A loop phenylalanine, flanked by polar residues and close to a partly hydrophobic helix, marks this binding site on a TIGR04540 family protein from Lachnospiraceae.

The target sequence, possibly one domain of the protein: MKYRTYCKNQRDVAFVINGIIDKYWCGKLSEKEMKEDILTLYENNKEKLFKDGQFTKIIQQQCGKKRINVISQILKNKLEKLE

The starting binder, a nanobody: QVQLVESGGGSVQAGGSLRLSCAASGNIDSIDSMGWFRQAPGKEREGVAALNRGNGITYYADSVKGRFTVSLDNAKNTVYLQMNSLKPEDTALYYCAAGTGWIVFFSFKASAFNYWGQGTQVTVSA

Computed backbone of the complex, before any changes:
């Protein structure tokens, strides 16, 4: 079963993000697979992730600082390539 | 509550350099981002540079990329703005800002920041 890539709300996006990163941390996903899955969620759920150029408070609260750090680095690299 | 105190503003000739400092005190553990905004007479306040405290990733306005560097000393809870190759159009009141969220891309708005300093004037003469 493939991950749901379009989420209903911010809590659902956070839940999927947490699962992806936790699988990477426990060795069940490669770094490449984790980055690709995170970028797919980003592309499909932007409005649920960000407000005023920052992660929403719900995403930050549900993901926690360690996972936000990972996502932040992935997105910084992606956005620099686009512009 | 967080207090921010700017210093380092002043007057310089075009091509010169200045370094702004912003010392943070109070409940600083709640702060995830810090940065600099500026407001020139007759213009809207605009973001200049910012960083995330947790990973040190920085963001810059296009007009200052390559000339300005934002940095953080976590031990002193102080954010700096090194301004090189200054131009008359850099003349503005510079504000330190701090927020409780992580910055993702440079479209950060003033409304995203919770705490503000009083501002320090930078004047660049031709």
């Amino acid at each position: 079963m493939k991950y749901r890539t379009y989420c209903k709300n911010q809590r659902d996006v956070a839940f999927v993000i947490n699962g992806i990163i936790d699988k990477y941390w426990c060795g069940k996903l490669s770094e490449k697979e984790m980055k690709e899955d995170i970028l797919t969620l980003y592309e499909n759920n932007k409005e649920k992730l960000f407000k005023d150029g920052q992660f929403t408070k719900i995403i930050q609260q549900q993901c926690g600082k360690k996972r936000i750090n990972v996502i932040s680095q992935i997105l910084k690299n992606k956005l620099e390539k686009l512009e | 509550q967080v207090q921010l105190v700017e210093s380092g503003g002043g007057s310089v000739q075009a091509g010169g350099s200045l370094r702004l400092s912003c010392a943070a005190s109070g409940n600083i553990d709640s702060i995830d981002s810090m940065g600099w905004f500026r407001q020139a007479p007759g213009k809207e306040r605009e973001g200049v540079a910012a960083l995330n405290r947790g990973n040190g990733i920085t963001y810059y306005a296009d007009s200052v990329k390559g000339r300005f560097t934002v940095s953080l000393d976590n031990a002193k809870n102080t954010v700096y703005l090194q301004m090189n190759s200054l131009k008359p159009e850099d003349t503005a009141l510079y504000y330190c800002a701090a927020g409780t969220g992580w910055i993702v891309f440079f479209s950060f708005k003033a409304s995203a920041f919770n705490y503000w300093g009083q501002g320090t004037q930078v004047t660049v003469s031709a």

All structures and outcomes here come from computer prediction, not measurement. Numbering runs sequentially along each chain, not by an antibody scheme.

Initially, the binder's CDR3 lies against target F55 and its loop, CDR2 meets the helix bearing target N69 and K76, and CDR1 reaches target K65. Each design modifies the baseline, the best binder so far, and is compared with it.

What does W102Y+F105S do? In CDR3, W102 packs against target F55, I68, N69 and S72, and F105 against target F50, G53 and L79.

Prediction: The design ranks far lower, with no reliable pose. Lost hydrophobic packing is a likely cause, though the substitutions' effects are not separated here.

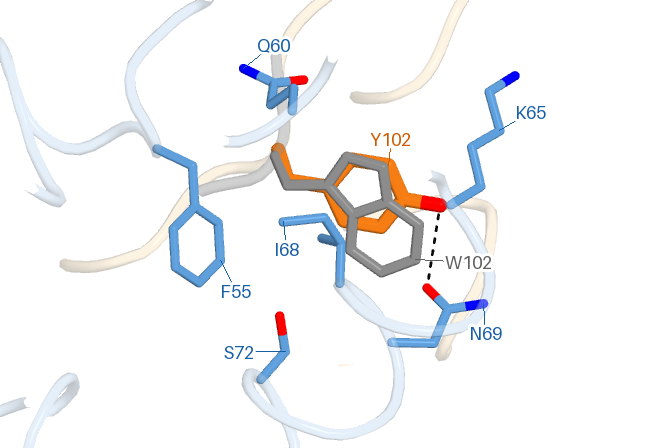
W102Y near target F55, I68 and N69, with the old side chain gray, the new one orange and target residues blue. Here and below, any dashes link polar atoms that lie close in one sampled model; only those that persist from model to model count as bonds in the text.

How does G101L fare? This CDR3 glycine only grazes target Q54 and Q60.

Prediction: Predicted affinity increases, making this the baseline. L101 packs against target Q54, K57 and Q60 and forms a backbone hydrogen bond to Q54. Leucine probably fills empty space along the carbon stretches of these polar side chains.

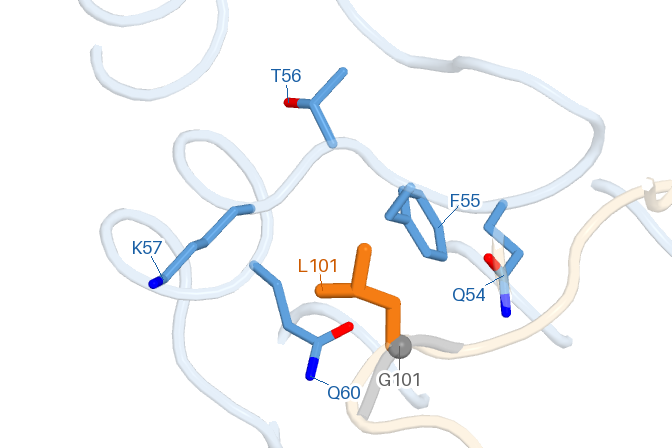
G101L beside target Q54, K57 and Q60.

What follows from I57L+F106G? I57 in CDR2 rests on target Q73 and K76, while F106 in CDR3 has no steady target contact.

Prediction: The pair comes out far ahead and becomes the baseline. L57 additionally reaches target S72, and binder K109 gains a backbone hydrogen bond with target D52, although binder V104 leaves target L75. Better helix packing or a more flexible CDR3 could be responsible.

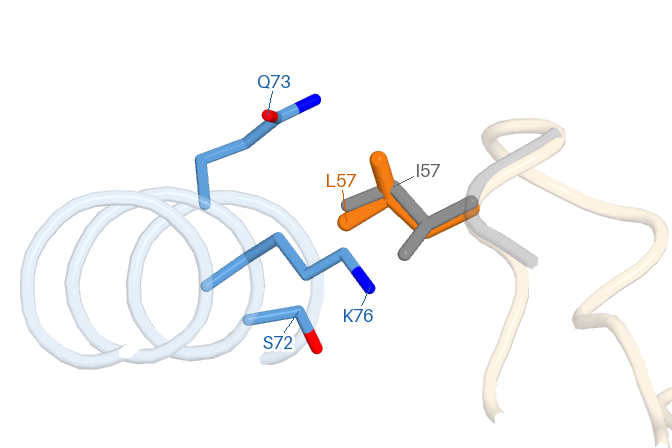
I57L beside target S72, Q73 and K76.

What about W102Y alone? The tryptophan now touches target F55, Q60, I68 and N69.

Prediction: Predicted binding is much weaker. Tyrosine keeps those partners and adds a hydrogen bond to target N69, so no lost partner explains the drop. The larger tryptophan ring may fill the space better.

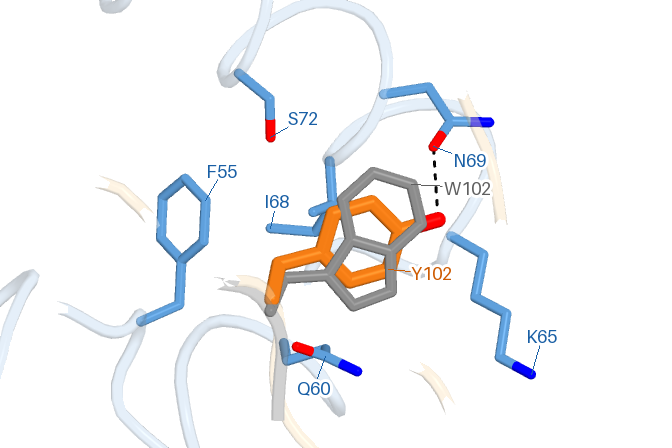
W102Y among target F55, Q60, I68 and N69.

Where does N55D+S111E rank? N55 in CDR2 hydrogen-bonds to target N69, and S111 in CDR3 to target D52.

Prediction: It ranks far lower and cannot be placed with confidence. Both substitutions add negative charge, and repulsion between binder E111 and target D52 is one possible cause.

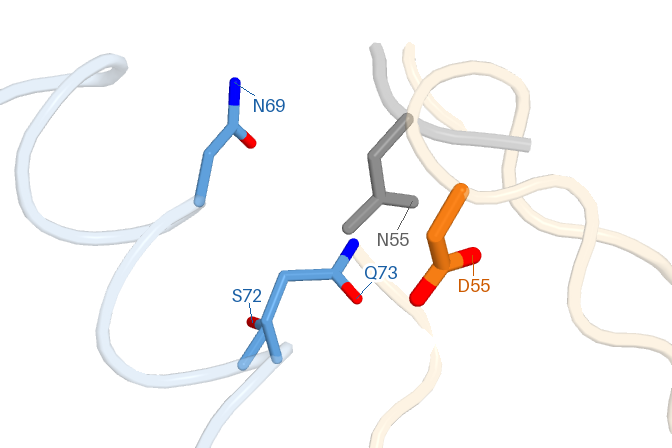
N55D near target N69, S72 and Q73.

What is the effect of D32P? This CDR1 aspartate forms a salt bridge with target K65 and a hydrogen bond to target Q60.

Prediction: Predicted affinity decreases sharply, and the pose is uncertain. Proline cannot supply either side-chain interaction and may also distort the loop.

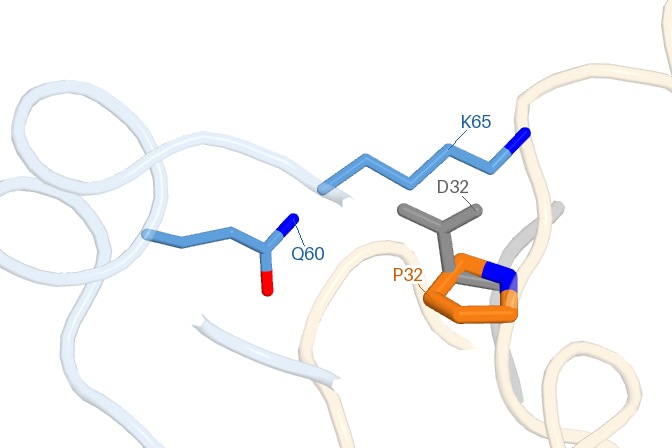
D32P near target Q60 and K65.

How does D32G+L57Y compare? D32 bonds to target K65 and Q60, while L57 lies against target S72, Q73 and K76.

Prediction: It scores far below the baseline, without a dependable pose. Losing the charge pair, crowding the helix with tyrosine, or both could account for this.

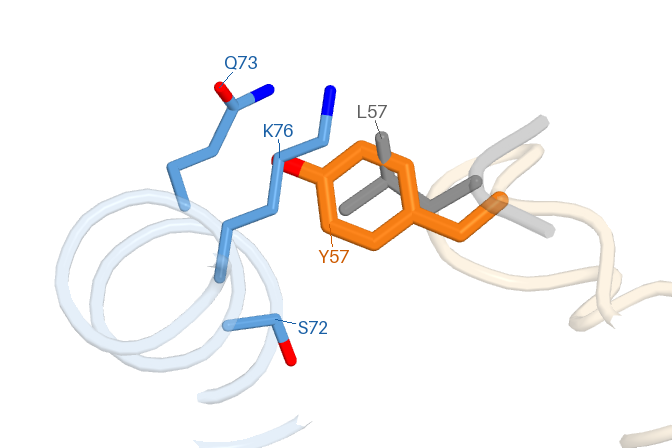
L57Y beside target S72, Q73 and K76.

What happens with F108L? This CDR3 phenylalanine only brushes target D52 and G53.

Prediction: The design falls far behind, and no trustworthy pose emerges. Such faint contacts do not explain the loss; perhaps the ring supports the shape of CDR3.

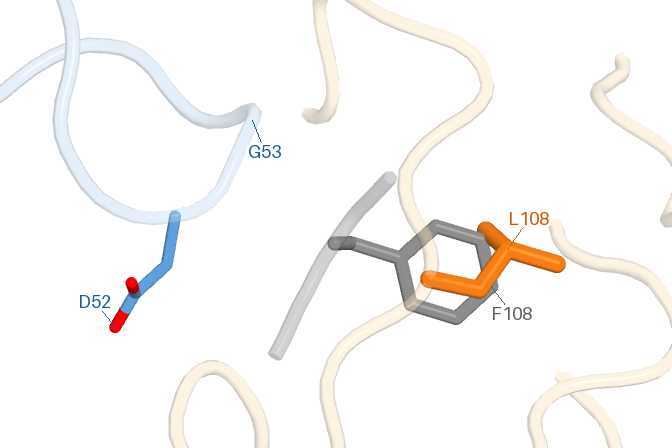
F108L near target D52 and G53.

What comes of N55H+Y59W in CDR2? N55 hydrogen-bonds to target N69, and Y59 leans on target K76.

Prediction: Predicted binding is far weaker, with the placement unresolved. Either larger side chain might fit poorly against the helix.

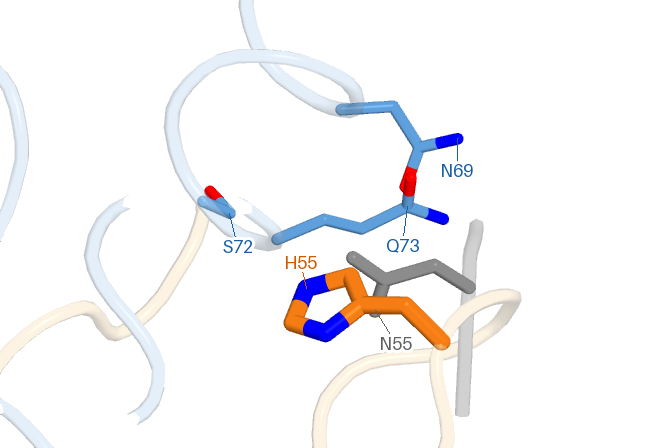
N55H near target N69, S72 and Q73.

How does T100F do? This CDR3 threonine makes a backbone hydrogen bond to target Q60.

Prediction: It ranks lower. The bond persists and the ring finds no target partner, so the contacts leave the decline unexplained.

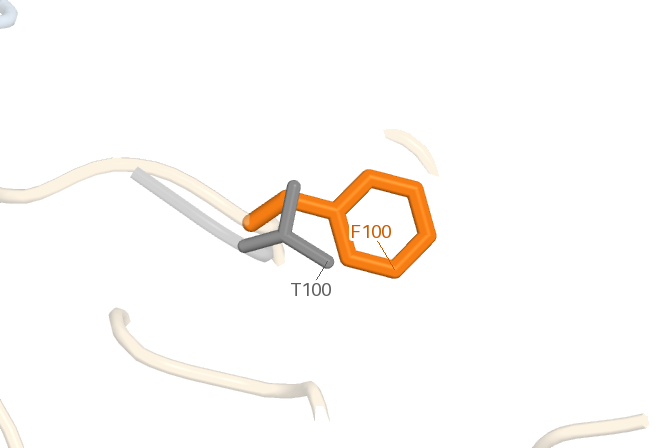
T100F, with no target residue close enough to be drawn.

And S33T? This CDR1 serine lightly touches target Q54.

Prediction: Predicted affinity decreases. T33 has no lasting target contact, and neighboring binder D32 loses its hydrogen bond to target Q60. The added methyl group may nudge CDR1 out of position.

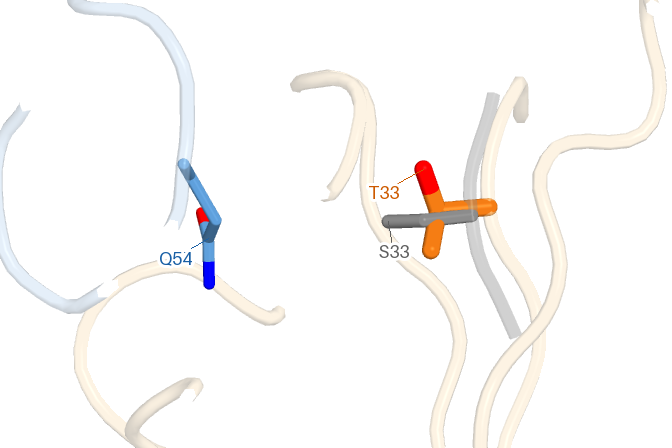
S33T near target Q54.

What does D32N+L101G change? D32 bonds to target K65 and Q60, and L101 covers target Q54, K57 and Q60.

Prediction: The design scores far below the baseline. The salt bridge to target K65 becomes a hydrogen bond, G101 makes only faint contact, and binder T100, W102 and F105 also lose interactions. Reduced charge attraction and reduced packing may both contribute.

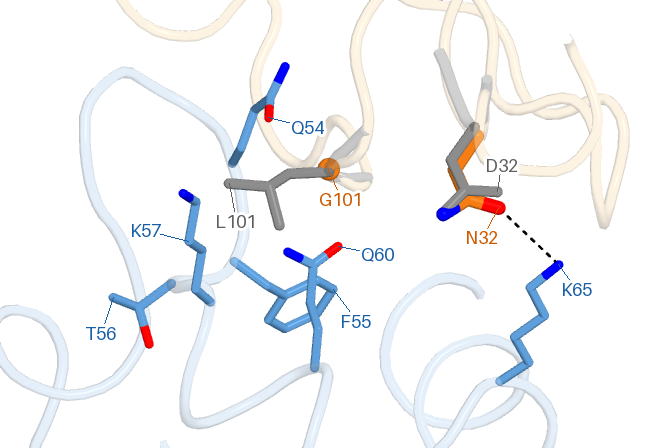
D32N+L101G with target Q54, K57, Q60 and K65.

Where does S33Y+F113R land? S33 in CDR1 and F113 in CDR3 both skim target Q54.

Prediction: It comes out far behind, with no convincing pose. Extra bulk at 33 or charge at 113 might disturb how the binder's own loops pack.

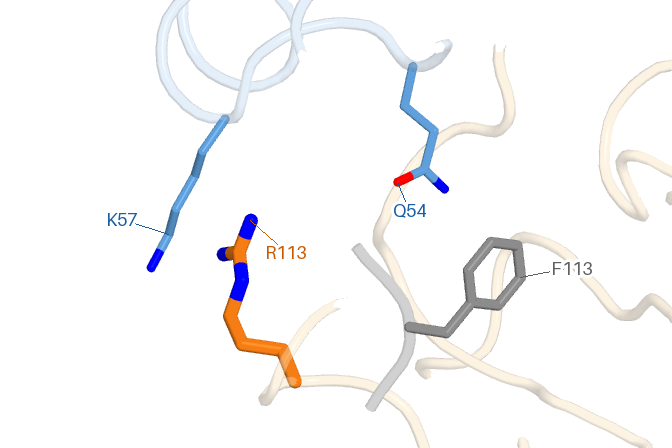
F113R near target Q54 and K57, with the variant laid onto the earlier design's pose.

What does S33N do by itself? The serine sits just within reach of target Q54.

Prediction: Predicted binding is much weaker, and the pose is unreliable. Every replacement tried here is larger than serine, which suggests limited room.

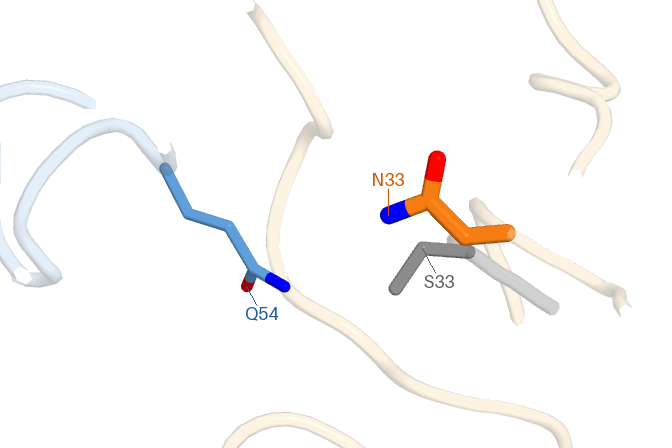
S33N near target Q54.

How does S107N+A112G fare in CDR3? S107 grazes target D52, and A112 packs against target Q54.

Prediction: It scores above the baseline and replaces it. Both new residues touch the target only lightly. Binder N55 and Y59 gain hydrogen bonds to target S72, while binder L57 leaves S72 and binder D32 loses its bond to target Q60. The benefit may come from a shift in seating, and neither substitution can take sole credit.

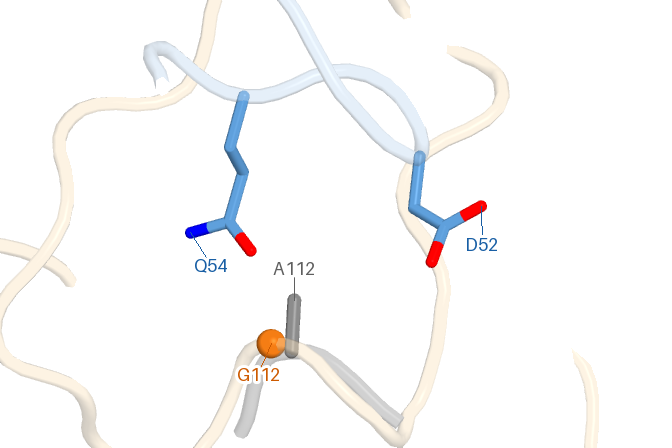
A112G near target D52 and Q54.

What results from T58Y+L101I? T58 in CDR2 makes a backbone hydrogen bond to target K76, and L101 rests on target Q54, K57 and Q60.

Prediction: Predicted affinity decreases greatly. Those contacts survive, and I101 adds target F55, but binder N55 and Y59 lose their hydrogen bonds to the helix. Either substitution might displace CDR2.

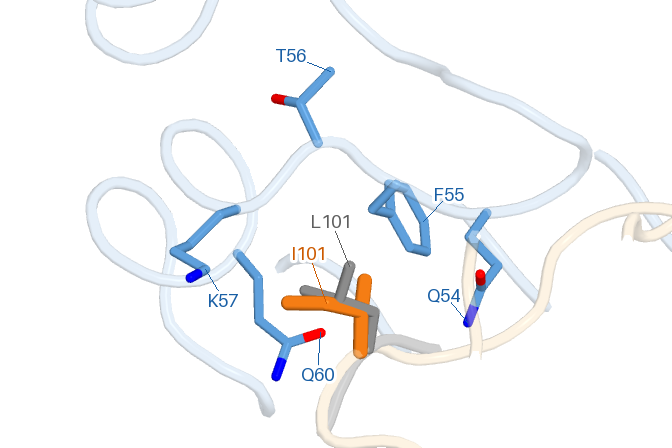
L101I beside target Q54, F55, K57 and Q60.

How does L101T compare? The leucine lies across target Q54, K57 and Q60.

Prediction: It ranks lower, despite added contacts elsewhere. Threonine still touches target K57 and Q60 and hydrogen-bonds to Q54, but no longer packs against it. Leucine's larger nonpolar surface probably suits this spot better.

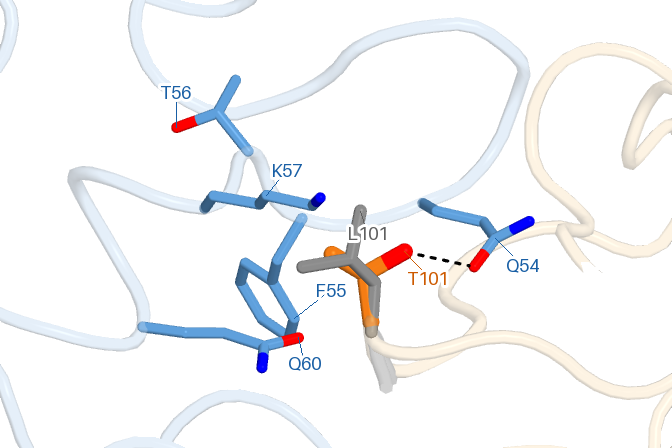
L101T beside target Q54, K57 and Q60.

What is the effect of F108I? The phenylalanine makes only glancing contact with target D52 and G53.

Prediction: The design comes out far behind. I108 has no steady target contact, and hydrogen bonds disappear between binder K109 and target D52 and between binder N55 and target S72. As with leucine, an aliphatic side chain may fail to support the loop as the ring does.

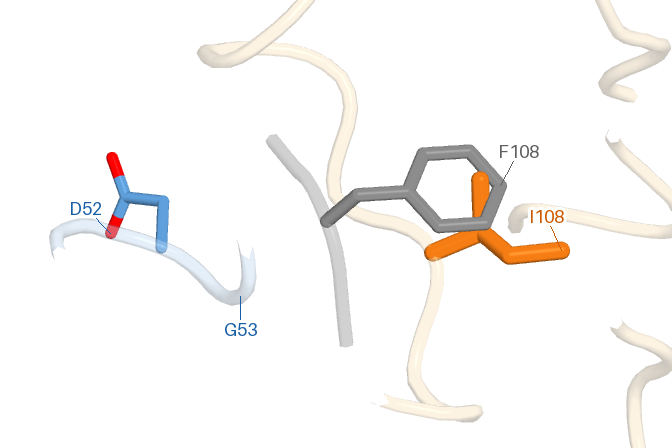
F108I near target D52 and G53.

The best design overall carries I57L+G101L+F106G+S107N+A112G. It ranks far higher than the start, and its interface is predicted with confidence.

Its sequence: QVQLVESGGGSVQAGGSLRLSCAASGNIDSIDSMGWFRQAPGKEREGVAALNRGNGLTYYADSVKGRFTVSLDNAKNTVYLQMNSLKPEDTALYYCAAGTLWIVFGNFKASGFNYWGQGTQVTVSA

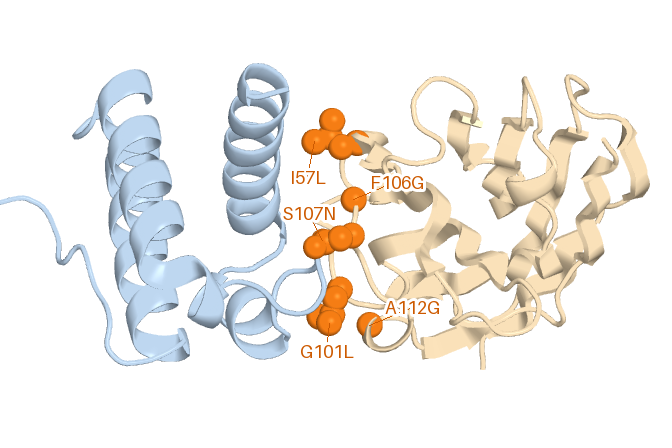
The final complex, with the target pale blue, the binder pale orange and side chains that differ from the start as orange spheres.

Against this target, the predictions favor a hydrophobic CDR3 core. That means tryptophan at 102 against target F55 and I68, leucine at 101 across target Q54, K57 and Q60, and binder V104 and F105 around target F50. Backbone hydrogen bonds tie CDR3 to target D52, G53 and F55.

Around this core, they favor aspartate at 32 opposite target K65, and neutral hydrogen-bonding side chains at 55, facing target N69 and S72, and at 111, facing target D52. Binder L57 and Y59 cover target K76, and the binder's own framework K65 pairs with target E83. The preferences at binder positions 55, 57, 59, 105, 106, 107, 111 and 112 rest on paired substitutions and are less certain.

The predictions disfavor tyrosine at binder position 102, smaller residues at 101, phenylalanine at 100 and loss of the charge at 32. They also favor keeping a small serine at 33 and an aromatic phenylalanine at 108, even though both hardly touch the target.